Side-chain swaps in a minibinder for a Stygiolobus SHSP domain

How can a helical binder hold on to strands where acidic and greasy side chains lie side by side? It must cover the greasy ones without burying an unpartnered charge. The target here is an SHSP domain-containing protein from Stygiolobus, possibly one domain of it, and the minibinder has 93 residues. All structures and outcomes below come from modelling, and none has been checked by experiment.

Target sequence: MPTTIDDDPEVEILPGKDQLTVIIDLRGKDFSKLLVKANKKQLYIYDNETNSVIKIISLPTYVEPDSIKYEYHYGTYIVSLRKSE

Starting binder sequence: GRAARDYSREELRRFLDELLRDYLRRQRRREPDARIESLREIPRRLRRRFPGISLRSLDFAERYSERWAKRNGASYILLRAAFRRAREIVAAQ

A model of the two together, with the target as the first chain:
């Protein structure tokens, strides 16, 4: 898995009934130009300024990629994805 | 006044136990919006309960809270983010 600069961001995956929440610790760094995209089994975090992959996260279940929602708060990315039936 | 205050560990623990139970309850219920709300609410509640709190007391509160979260299966990364914000607010004063 490619890494960009110094460290591999720490990740927690919180299960839910109908959705997964993926929490990514960017350690307070401001990655306001990041792109977050999913396929059915993986989450991709891209640095749009450098055209590089920051992290690829394998998901523990299949998800609906078009359900992705994410927000950045205090150096942390919070991503939600609906689980596939 | 404006001088930083050290709070006792006992009063910090008493408040944090209550705060963290609410945090875990919200985490278990659902929704990304509820988790985001916790990020905003924790620094606000800390400042309201412990006006003028010192960085030393915040360091204790964070360490206590991360240990609590690991013991109880709650997200410690979200707590770290909340304390990062709380620390930013205190440092700006």
């Amino acid at each position: 898995m490619p890494t960009t600069i110094d460290d591999d961001p720490e990740v927690e995956i919180l299960p839910g009934k109908d959705q997964l929440t993926v929490i990514i610790d960017l350690r307070g760094k401001d990655f306001s130009k990041l792109l977050v995209k999913a396929n059915k089994k993986q989450l991709y975090i891209y640095d749009n300024e450098t055209n590089s992959v920051i992290k690829i996260i394998s998901l523990p279940t299949y998800v609906e990629p078009d359900s992705i929602k994410y927000e950045y708060h205090y150096g942390t990315y919070i991503v939600s994805l609906r689980k596939s039936e | 006044g404006r001088a930083a205050r050290d709070y006792s560990r006992e009063e910090l623990r008493r408040f944090l136990d209550e705060l963290l139970r609410d945090y875990l309850r919200r985490q278990r219920r659902r929704e990304p919006d509820a988790r985001i709300e916790s990020l905003r609410e924790i620094p606000r509640r800390l400042r309201r309960r412990f006006p003028g709190i010192s960085l030393r007391s915040l360091d204790f509160a964070e360490r206590y809270s991360e240990r609590w979260a690991k013991r109880n299966g709650a997200s410690y990364i979200l707590l770290r983010a909340a304390f990062r914000r709380a620390r930013e607010i205190v440092a700006a004063q």

Each step swaps binder residues in the parent, the best design up to that point.

Step 1. The swap p.Lys70Arg falls in the binder's third helix, where the lysine has no lasting contact with the target. Is the variant predicted to bind more tightly than the parent? Result: No, predicted binding is essentially unchanged, and the parent stays. Arginine finds no partner either, so keeping a positive charge here seems to matter little.

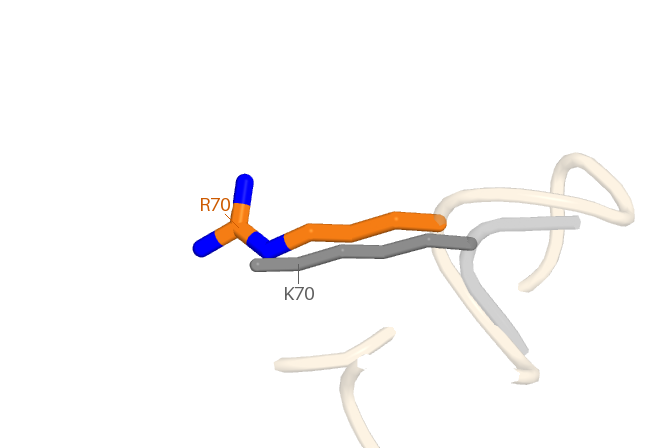
The binder's p.Lys70Arg, with old side chain gray and new one orange; target residues, blue in these close-ups, are too distant to be drawn. The close-ups each come from a single predicted structure, whose polar contacts are dashed; a bond that most other predictions lack is treated as absent in the text.

Step 2. This step pairs p.Arg35Thr with p.Ile77Lys. Arg35, in helix 2, lies against target Leu14 and hydrogen-bonds to Thr21. Ile77, in helix 4, covers target Glu10, Val11, Glu12, Ile23 and Asp25 and makes a backbone hydrogen bond to Glu12. Is the interaction likely to be reinforced? Result: No, it is likely undermined, and the parent stays. Thr35 loses touch with the target. Lys77 forms a salt bridge with Glu10 but gives up Ile23 and the backbone bond. That may be a poor trade, though either swap could be responsible.

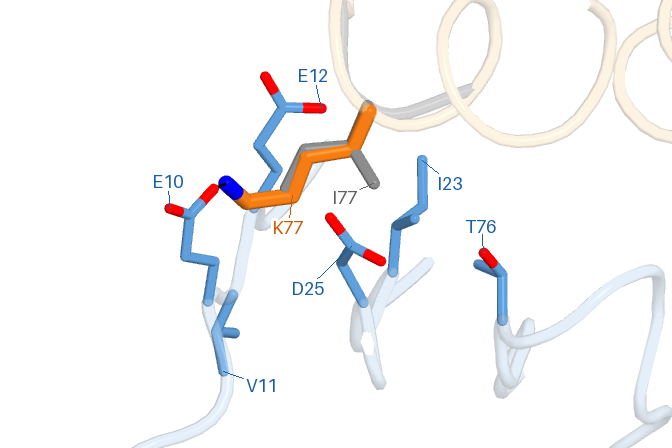
The binder's p.Ile77Lys beside target Glu10, Val11, Glu12, Ile23 and Asp25.

Step 3. The swaps are p.Gln27Asn, p.Glu31Met and p.Arg84Glu. Gln27 grazes target Leu14, while Glu31, in a loop, holds nothing. Arg84, in helix 4, forms a salt bridge with target Asp25, rests against Arg27 and Gly28, and hydrogen-bonds to the Tyr74 backbone. Would this variant be expected to lose grip? Result: Yes, its predicted grip loosens greatly, and it is dropped. The model cannot place it reliably. An acid facing Asp25 is the likeliest cause, but that swap is not isolated.

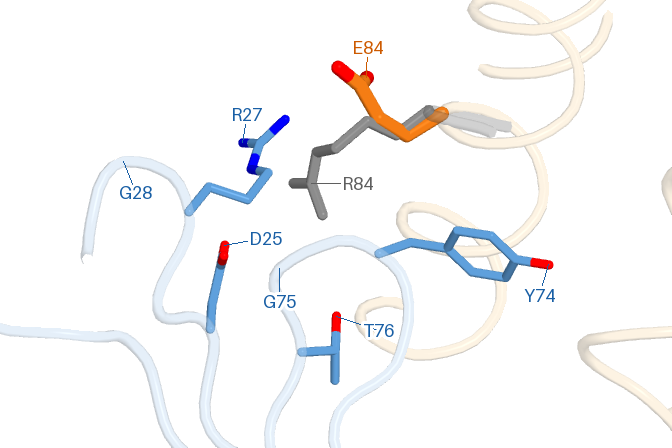
The binder's p.Arg84Glu near target Asp25, Arg27, Gly28 and Tyr74.

Step 4. Helix 4 receives p.Tyr76Arg, p.Arg80Val and p.Ala81Val. Tyr76 hydrogen-bonds to target Glu10 and, through the backbone, to Glu12, which it also leans on. Arg80 forms salt bridges with target Glu10 and Asp25, and Ala81 skims His73, Tyr74 and Thr76. Is tighter binding predicted? Result: No, predicted binding is far weaker, and the parent stays. No dependable arrangement emerges. Valine cannot replace Arg80's salt bridges, and β-branched residues suit helices poorly, but the blame cannot be divided.

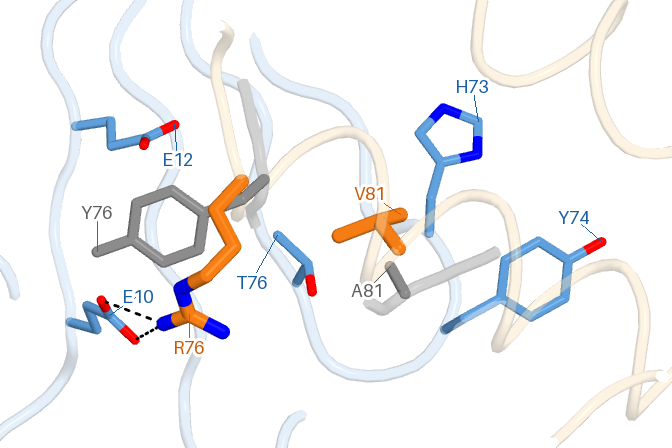
The binder's p.Tyr76Arg and p.Ala81Val with target Glu10, Glu12, His73, Tyr74 and Thr76.

Step 5. Here p.Pro32Asp accompanies p.Ser75Asp. Pro32, in helix 2, lightly brushes target Gln19 and Ser80. Ser75, in the loop before helix 4, hydrogen-bonds to target Glu12 and touches Leu14. Are these swaps likely to strengthen the interaction? Result: No, it is likely undermined severely, and both are discarded. The binder's position becomes uncertain. Aspartate at 75 plausibly repels Glu12, and losing the rigid proline may also cost something.

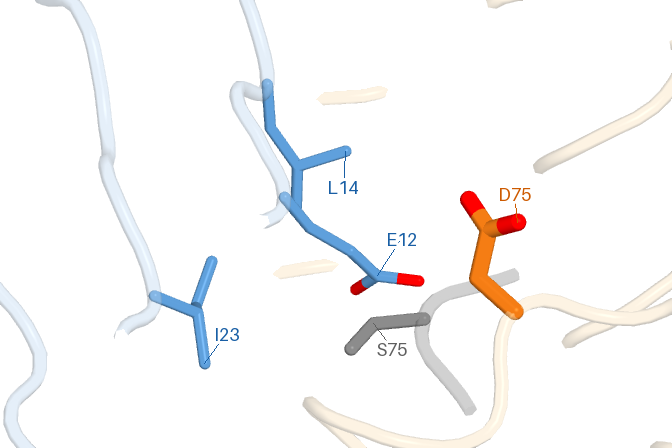
The binder's p.Ser75Asp beside target Glu12, Leu14 and Ile23.

Step 6. Helix 4 receives p.Tyr76Val and p.Arg85Glu. Tyr76 engages target Glu10 and Glu12, and Arg85 lies against target Tyr74. Would the modelled grip loosen? Result: No, it is predicted to tighten, and this variant becomes the parent. Val76 keeps only the backbone bond to Glu12, so the aromatic ring appears dispensable. Glu85 retains Tyr74 and hydrogen-bonds to target His73. Elsewhere, binder Arg40 pairs with target Glu71, binder Ile36 reaches target Ile78 and binder Glu88 meets Tyr74, while binder Arg84 leaves target Arg27. Better seating around His73 may explain the gain, though neither swap can claim it alone.

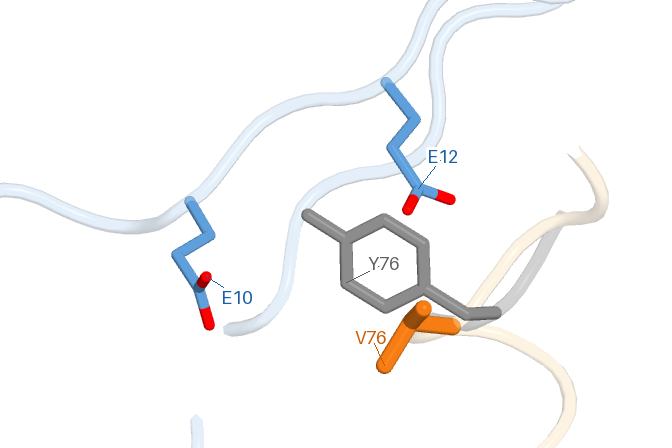
The binder's p.Tyr76Val beside target Glu10 and Glu12.

Step 7. This step combines p.Ile77Val and p.Glu85Gln. Ile77 spans target Glu10 to Glu12, Ile23 and Asp25, while Glu85 engages target His73 and Tyr74. Is the variant predicted to bind more tightly? Result: No, predicted binding is much weaker, and the parent stays. The model finds no trustworthy placement. Valine may be too short for the patch, or glutamine a poorer partner for His73, so even conservative swaps can be costly together.

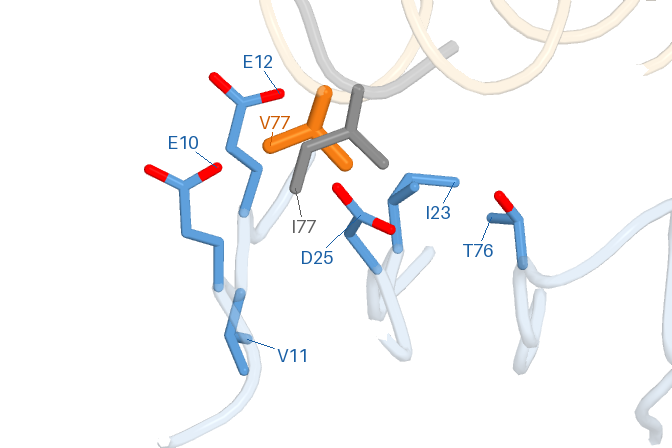
The binder's p.Ile77Val facing target Glu10, Val11, Glu12, Ile23 and Asp25.

Step 8. The swap p.Arg40Glu reverses a charge in helix 2, where the arginine forms a salt bridge with target Glu71 and rests on His73. Is the interaction likely to be reinforced? Result: No, it is likely undermined badly, and Arg40 stays. Glu40 keeps no hold on the target, and binder Ile36 and Glu88 lose target Ile78 and Tyr74, respectively. New contacts with target Leu14 and Thr21 do not compensate. The salt bridge probably anchors this side, where an acid would be repelled.

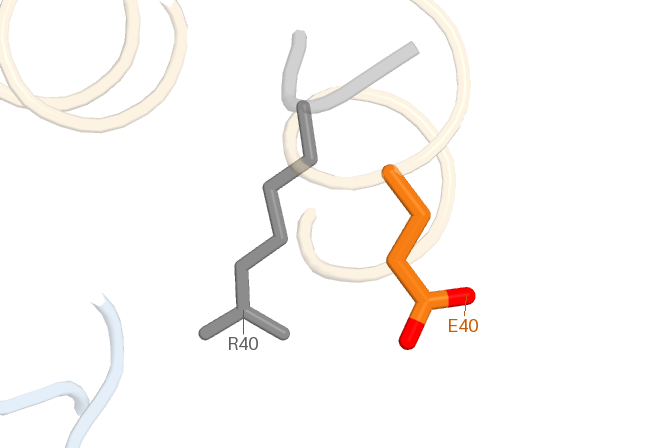
The binder's p.Arg40Glu, with the old binder laid onto the new pose and no target residue near enough to draw.

Step 9. The swap p.Glu85Lys replaces the acid that hydrogen-bonds to target His73 and lies against Tyr74. Would the variant be expected to lose grip? Result: Yes, its predicted grip loosens, and Glu85 stays. Lysine still reaches Tyr74, but the His73 bond disappears, as does binder Arg40's bridge to target Glu71. The original Arg85 lacked both too, which suggests that an acid suits this spot better than a base.

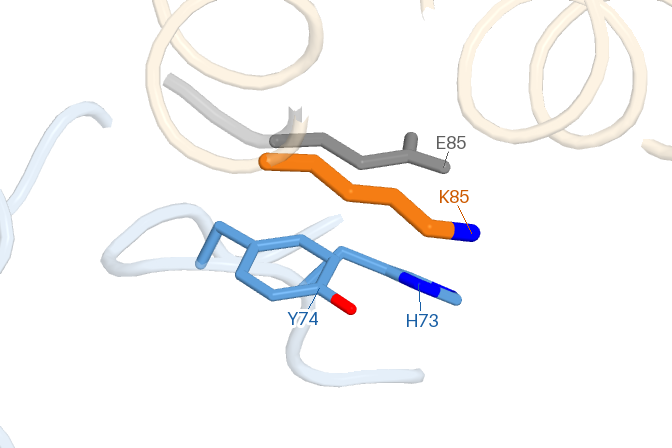
The binder's p.Glu85Lys beside target His73 and Tyr74.

Step 10. The swap p.Arg35Gln alters a helix 2 residue that, in this parent, only grazes target Leu14 and Pro15. Is tighter binding predicted? Result: Yes, the variant is predicted to bind more tightly and becomes the parent. Gln35 still brushes Leu14, and binder Arg30 now settles against target Gly16. Shedding an unpaired charge beside a nonpolar patch may help, though the contacts explain little.

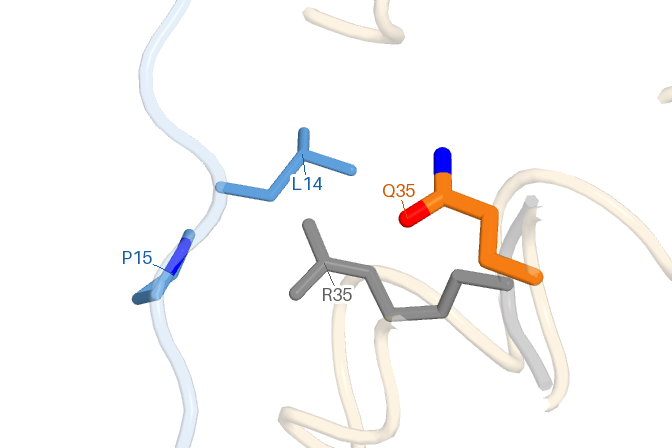
The binder's p.Arg35Gln near target Leu14 and Pro15.

Step 11. The swaps are p.Gln27Glu, p.Ile77Lys and p.Glu88Lys. Gln27 skims target Leu14, Ile77 covers the patch around target Val11 and Ile23, and Glu88 touches target Tyr74. Is the interaction likely to be strengthened? Result: No, it is likely weakened greatly, and the parent stays. Glu27 loses contact, while Lys88 keeps Tyr74. Lys77 still covers the patch, pairs with target Asp8 and bonds to the Pro9 backbone. However, its backbone bond to Glu12 goes, as does binder Arg80's bridge to target Glu10. Lysine may be pulling this region out of register, although the other swaps could contribute.

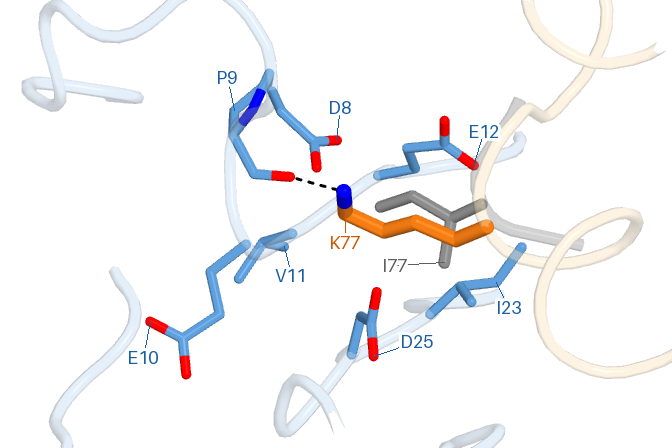
The binder's p.Ile77Lys among target Asp8, Pro9, Glu10, Val11, Glu12, Ile23 and Asp25.

Step 12. The swap p.Ala81Asn enlarges a helix 4 residue that only just reaches target His73, Tyr74 and Thr76. Would the modelled grip loosen? Result: Yes, it is predicted to loosen, and the parent stays. Asn81 hydrogen-bonds to Thr76, but binder Arg84 loses its bonds to target Asp25 and the Tyr74 backbone and sits near the like-charged target Arg27. In this setting, the amide seems to disturb a more valuable neighbour.

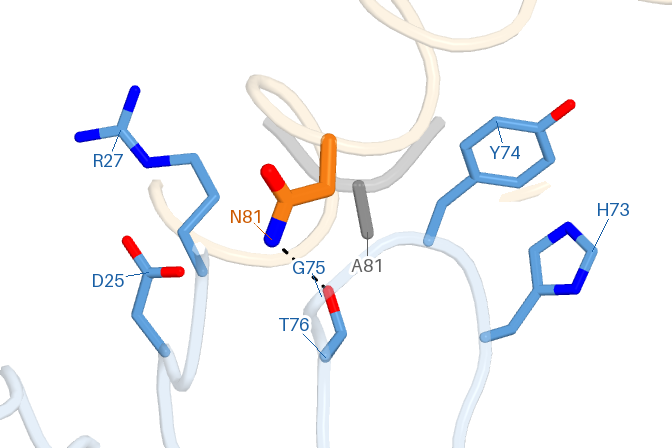
The binder's p.Ala81Asn near target Asp25, Arg27, His73, Tyr74 and Thr76.

Step 13. The swap p.Pro32Val removes a ring that now nestles against target Leu14, Gly16 and Gln19. Is the variant predicted to bind more tightly? Result: No, predicted binding is far weaker, and Pro32 stays. Valine touches target Thr21 instead, and binder Asp33 loses its hydrogen bond to Gln19. Proline probably both fits this surface and shapes the start of helix 2.

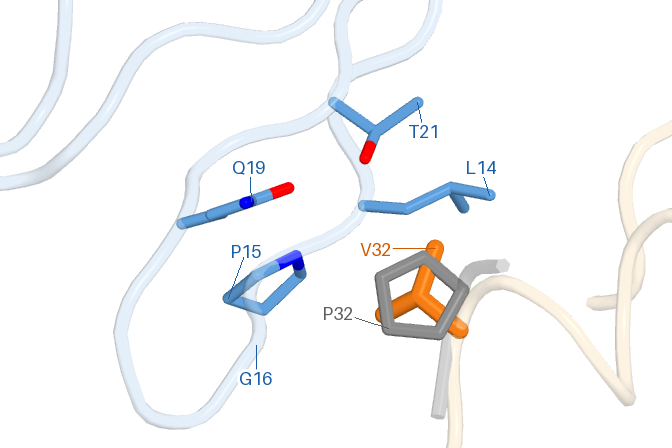
The binder's p.Pro32Val with target Leu14, Pro15, Gly16, Gln19 and Thr21.

Step 14. This step combines p.Ala34Glu, p.Ile77Leu and p.Ala81Asn. Ala34, in helix 2, has no regular partner. Ile77 covers the patch around target Val11 and Ile23, and Ala81 skims target His73, Tyr74 and Thr76. Is the interaction likely to be reinforced? Result: Yes, it is likely reinforced, and this variant becomes the parent. Glu34 stays free, and Leu77 preserves isoleucine's contacts. Asn81 hydrogen-bonds to Thr76 and the His73 and Tyr74 backbones, while binder Arg84 keeps target Asp25. Binder Glu31 engages target Gly16 and Lys17 as binder Arg30 withdraws. Since Asn81 alone was unfavorable, its companions seem to matter, perhaps because leucine seats the helix differently.

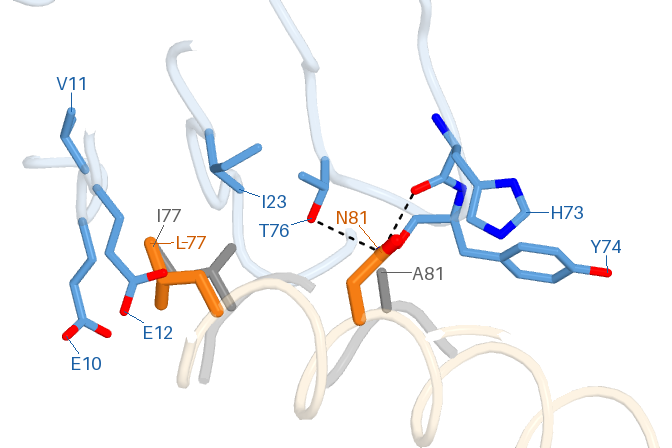
The binder's p.Ile77Leu and p.Ala81Asn with target Val11, Glu12, Ile23, His73, Tyr74 and Thr76.

Step 15. The swaps p.Glu10Ala and p.Gln27Ala trim two residues in the binder's first helix, neither in lasting contact with the target. Would the variant be expected to lose grip? Result: No, its predicted grip stays about the same, and the parent is retained. Neither alanine engages the target, so these side chains appear to contribute little.

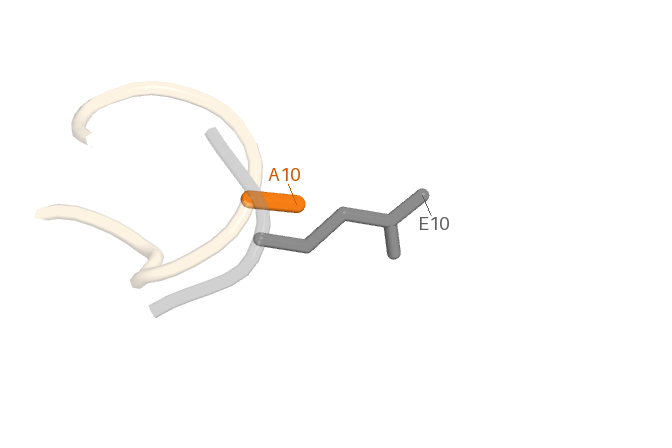
The binder's p.Glu10Ala, with no target residue close enough to draw.

Step 16. The swap p.Asp17Asn neutralizes a binder residue in helix 1 that has no partner on the target. Is tighter binding predicted? Result: No, predicted binding is essentially unchanged, and the parent stays. Asn17 also remains clear of the interface. Binder Glu31 loses its contact with target Gly16, apparently at little cost.

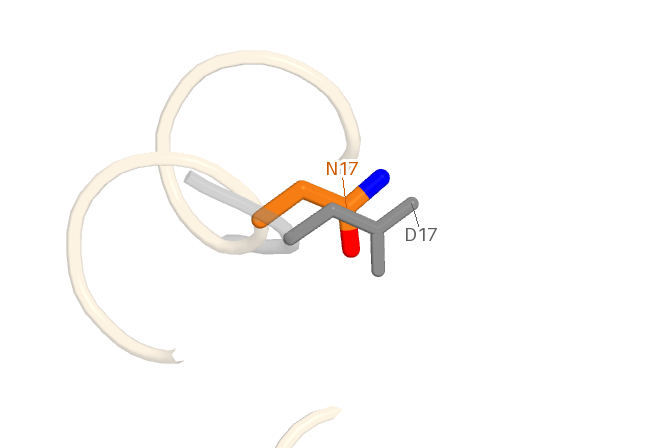
The binder's p.Asp17Asn, with no target residue within drawing range.

The best design comes from step 14 and carries p.Ala34Glu, p.Arg35Gln, p.Tyr76Val, p.Ile77Leu, p.Ala81Asn and p.Arg85Glu. It is predicted to bind far better than the starting design, with a confidently modelled interface.

Final binder sequence: GRAARDYSREELRRFLDELLRDYLRRQRRREPDEQIESLREIPRRLRRRFPGISLRSLDFAERYSERWAKRNGASVLLLRNAFREAREIVAAQ

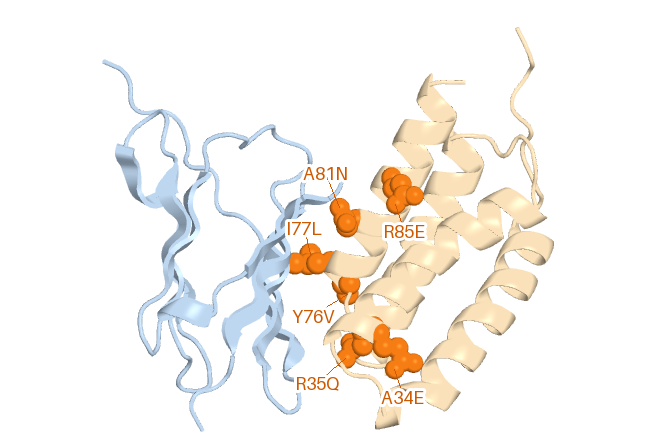
The whole final complex, with the target pale blue, the binder pale orange and side chains that differ from the start as orange spheres.

What does this target want? The predictions favor an interface carried by the binder's helix 4 and supported by helix 2. Position 77 suits leucine or isoleucine over target Val11 and Ile23, with Leu78 alongside, while binder residues 75 to 77 hydrogen-bond to target Glu12. Binder arginines answer the target's acids: Arg80 meets Glu10 and Asp25, Arg84 meets Asp25, and Arg40 meets Glu71. Near target His73 and Tyr74, the predictions favor glutamate at 85, with asparagine at 81 favored only in the company of Leu77 and Glu34. Near target Leu14, they favor proline at 32 and glutamine over arginine at 35.

They argue against glutamate at 40, lysine at 85 and valine at 32. On the weaker evidence of combined swaps, they also discourage lysine or valine at 77, acids at 75 or 84, and removing Arg80. Above all, the modelled interface tends to suffer when a new bond comes at the expense of a neighbouring salt bridge.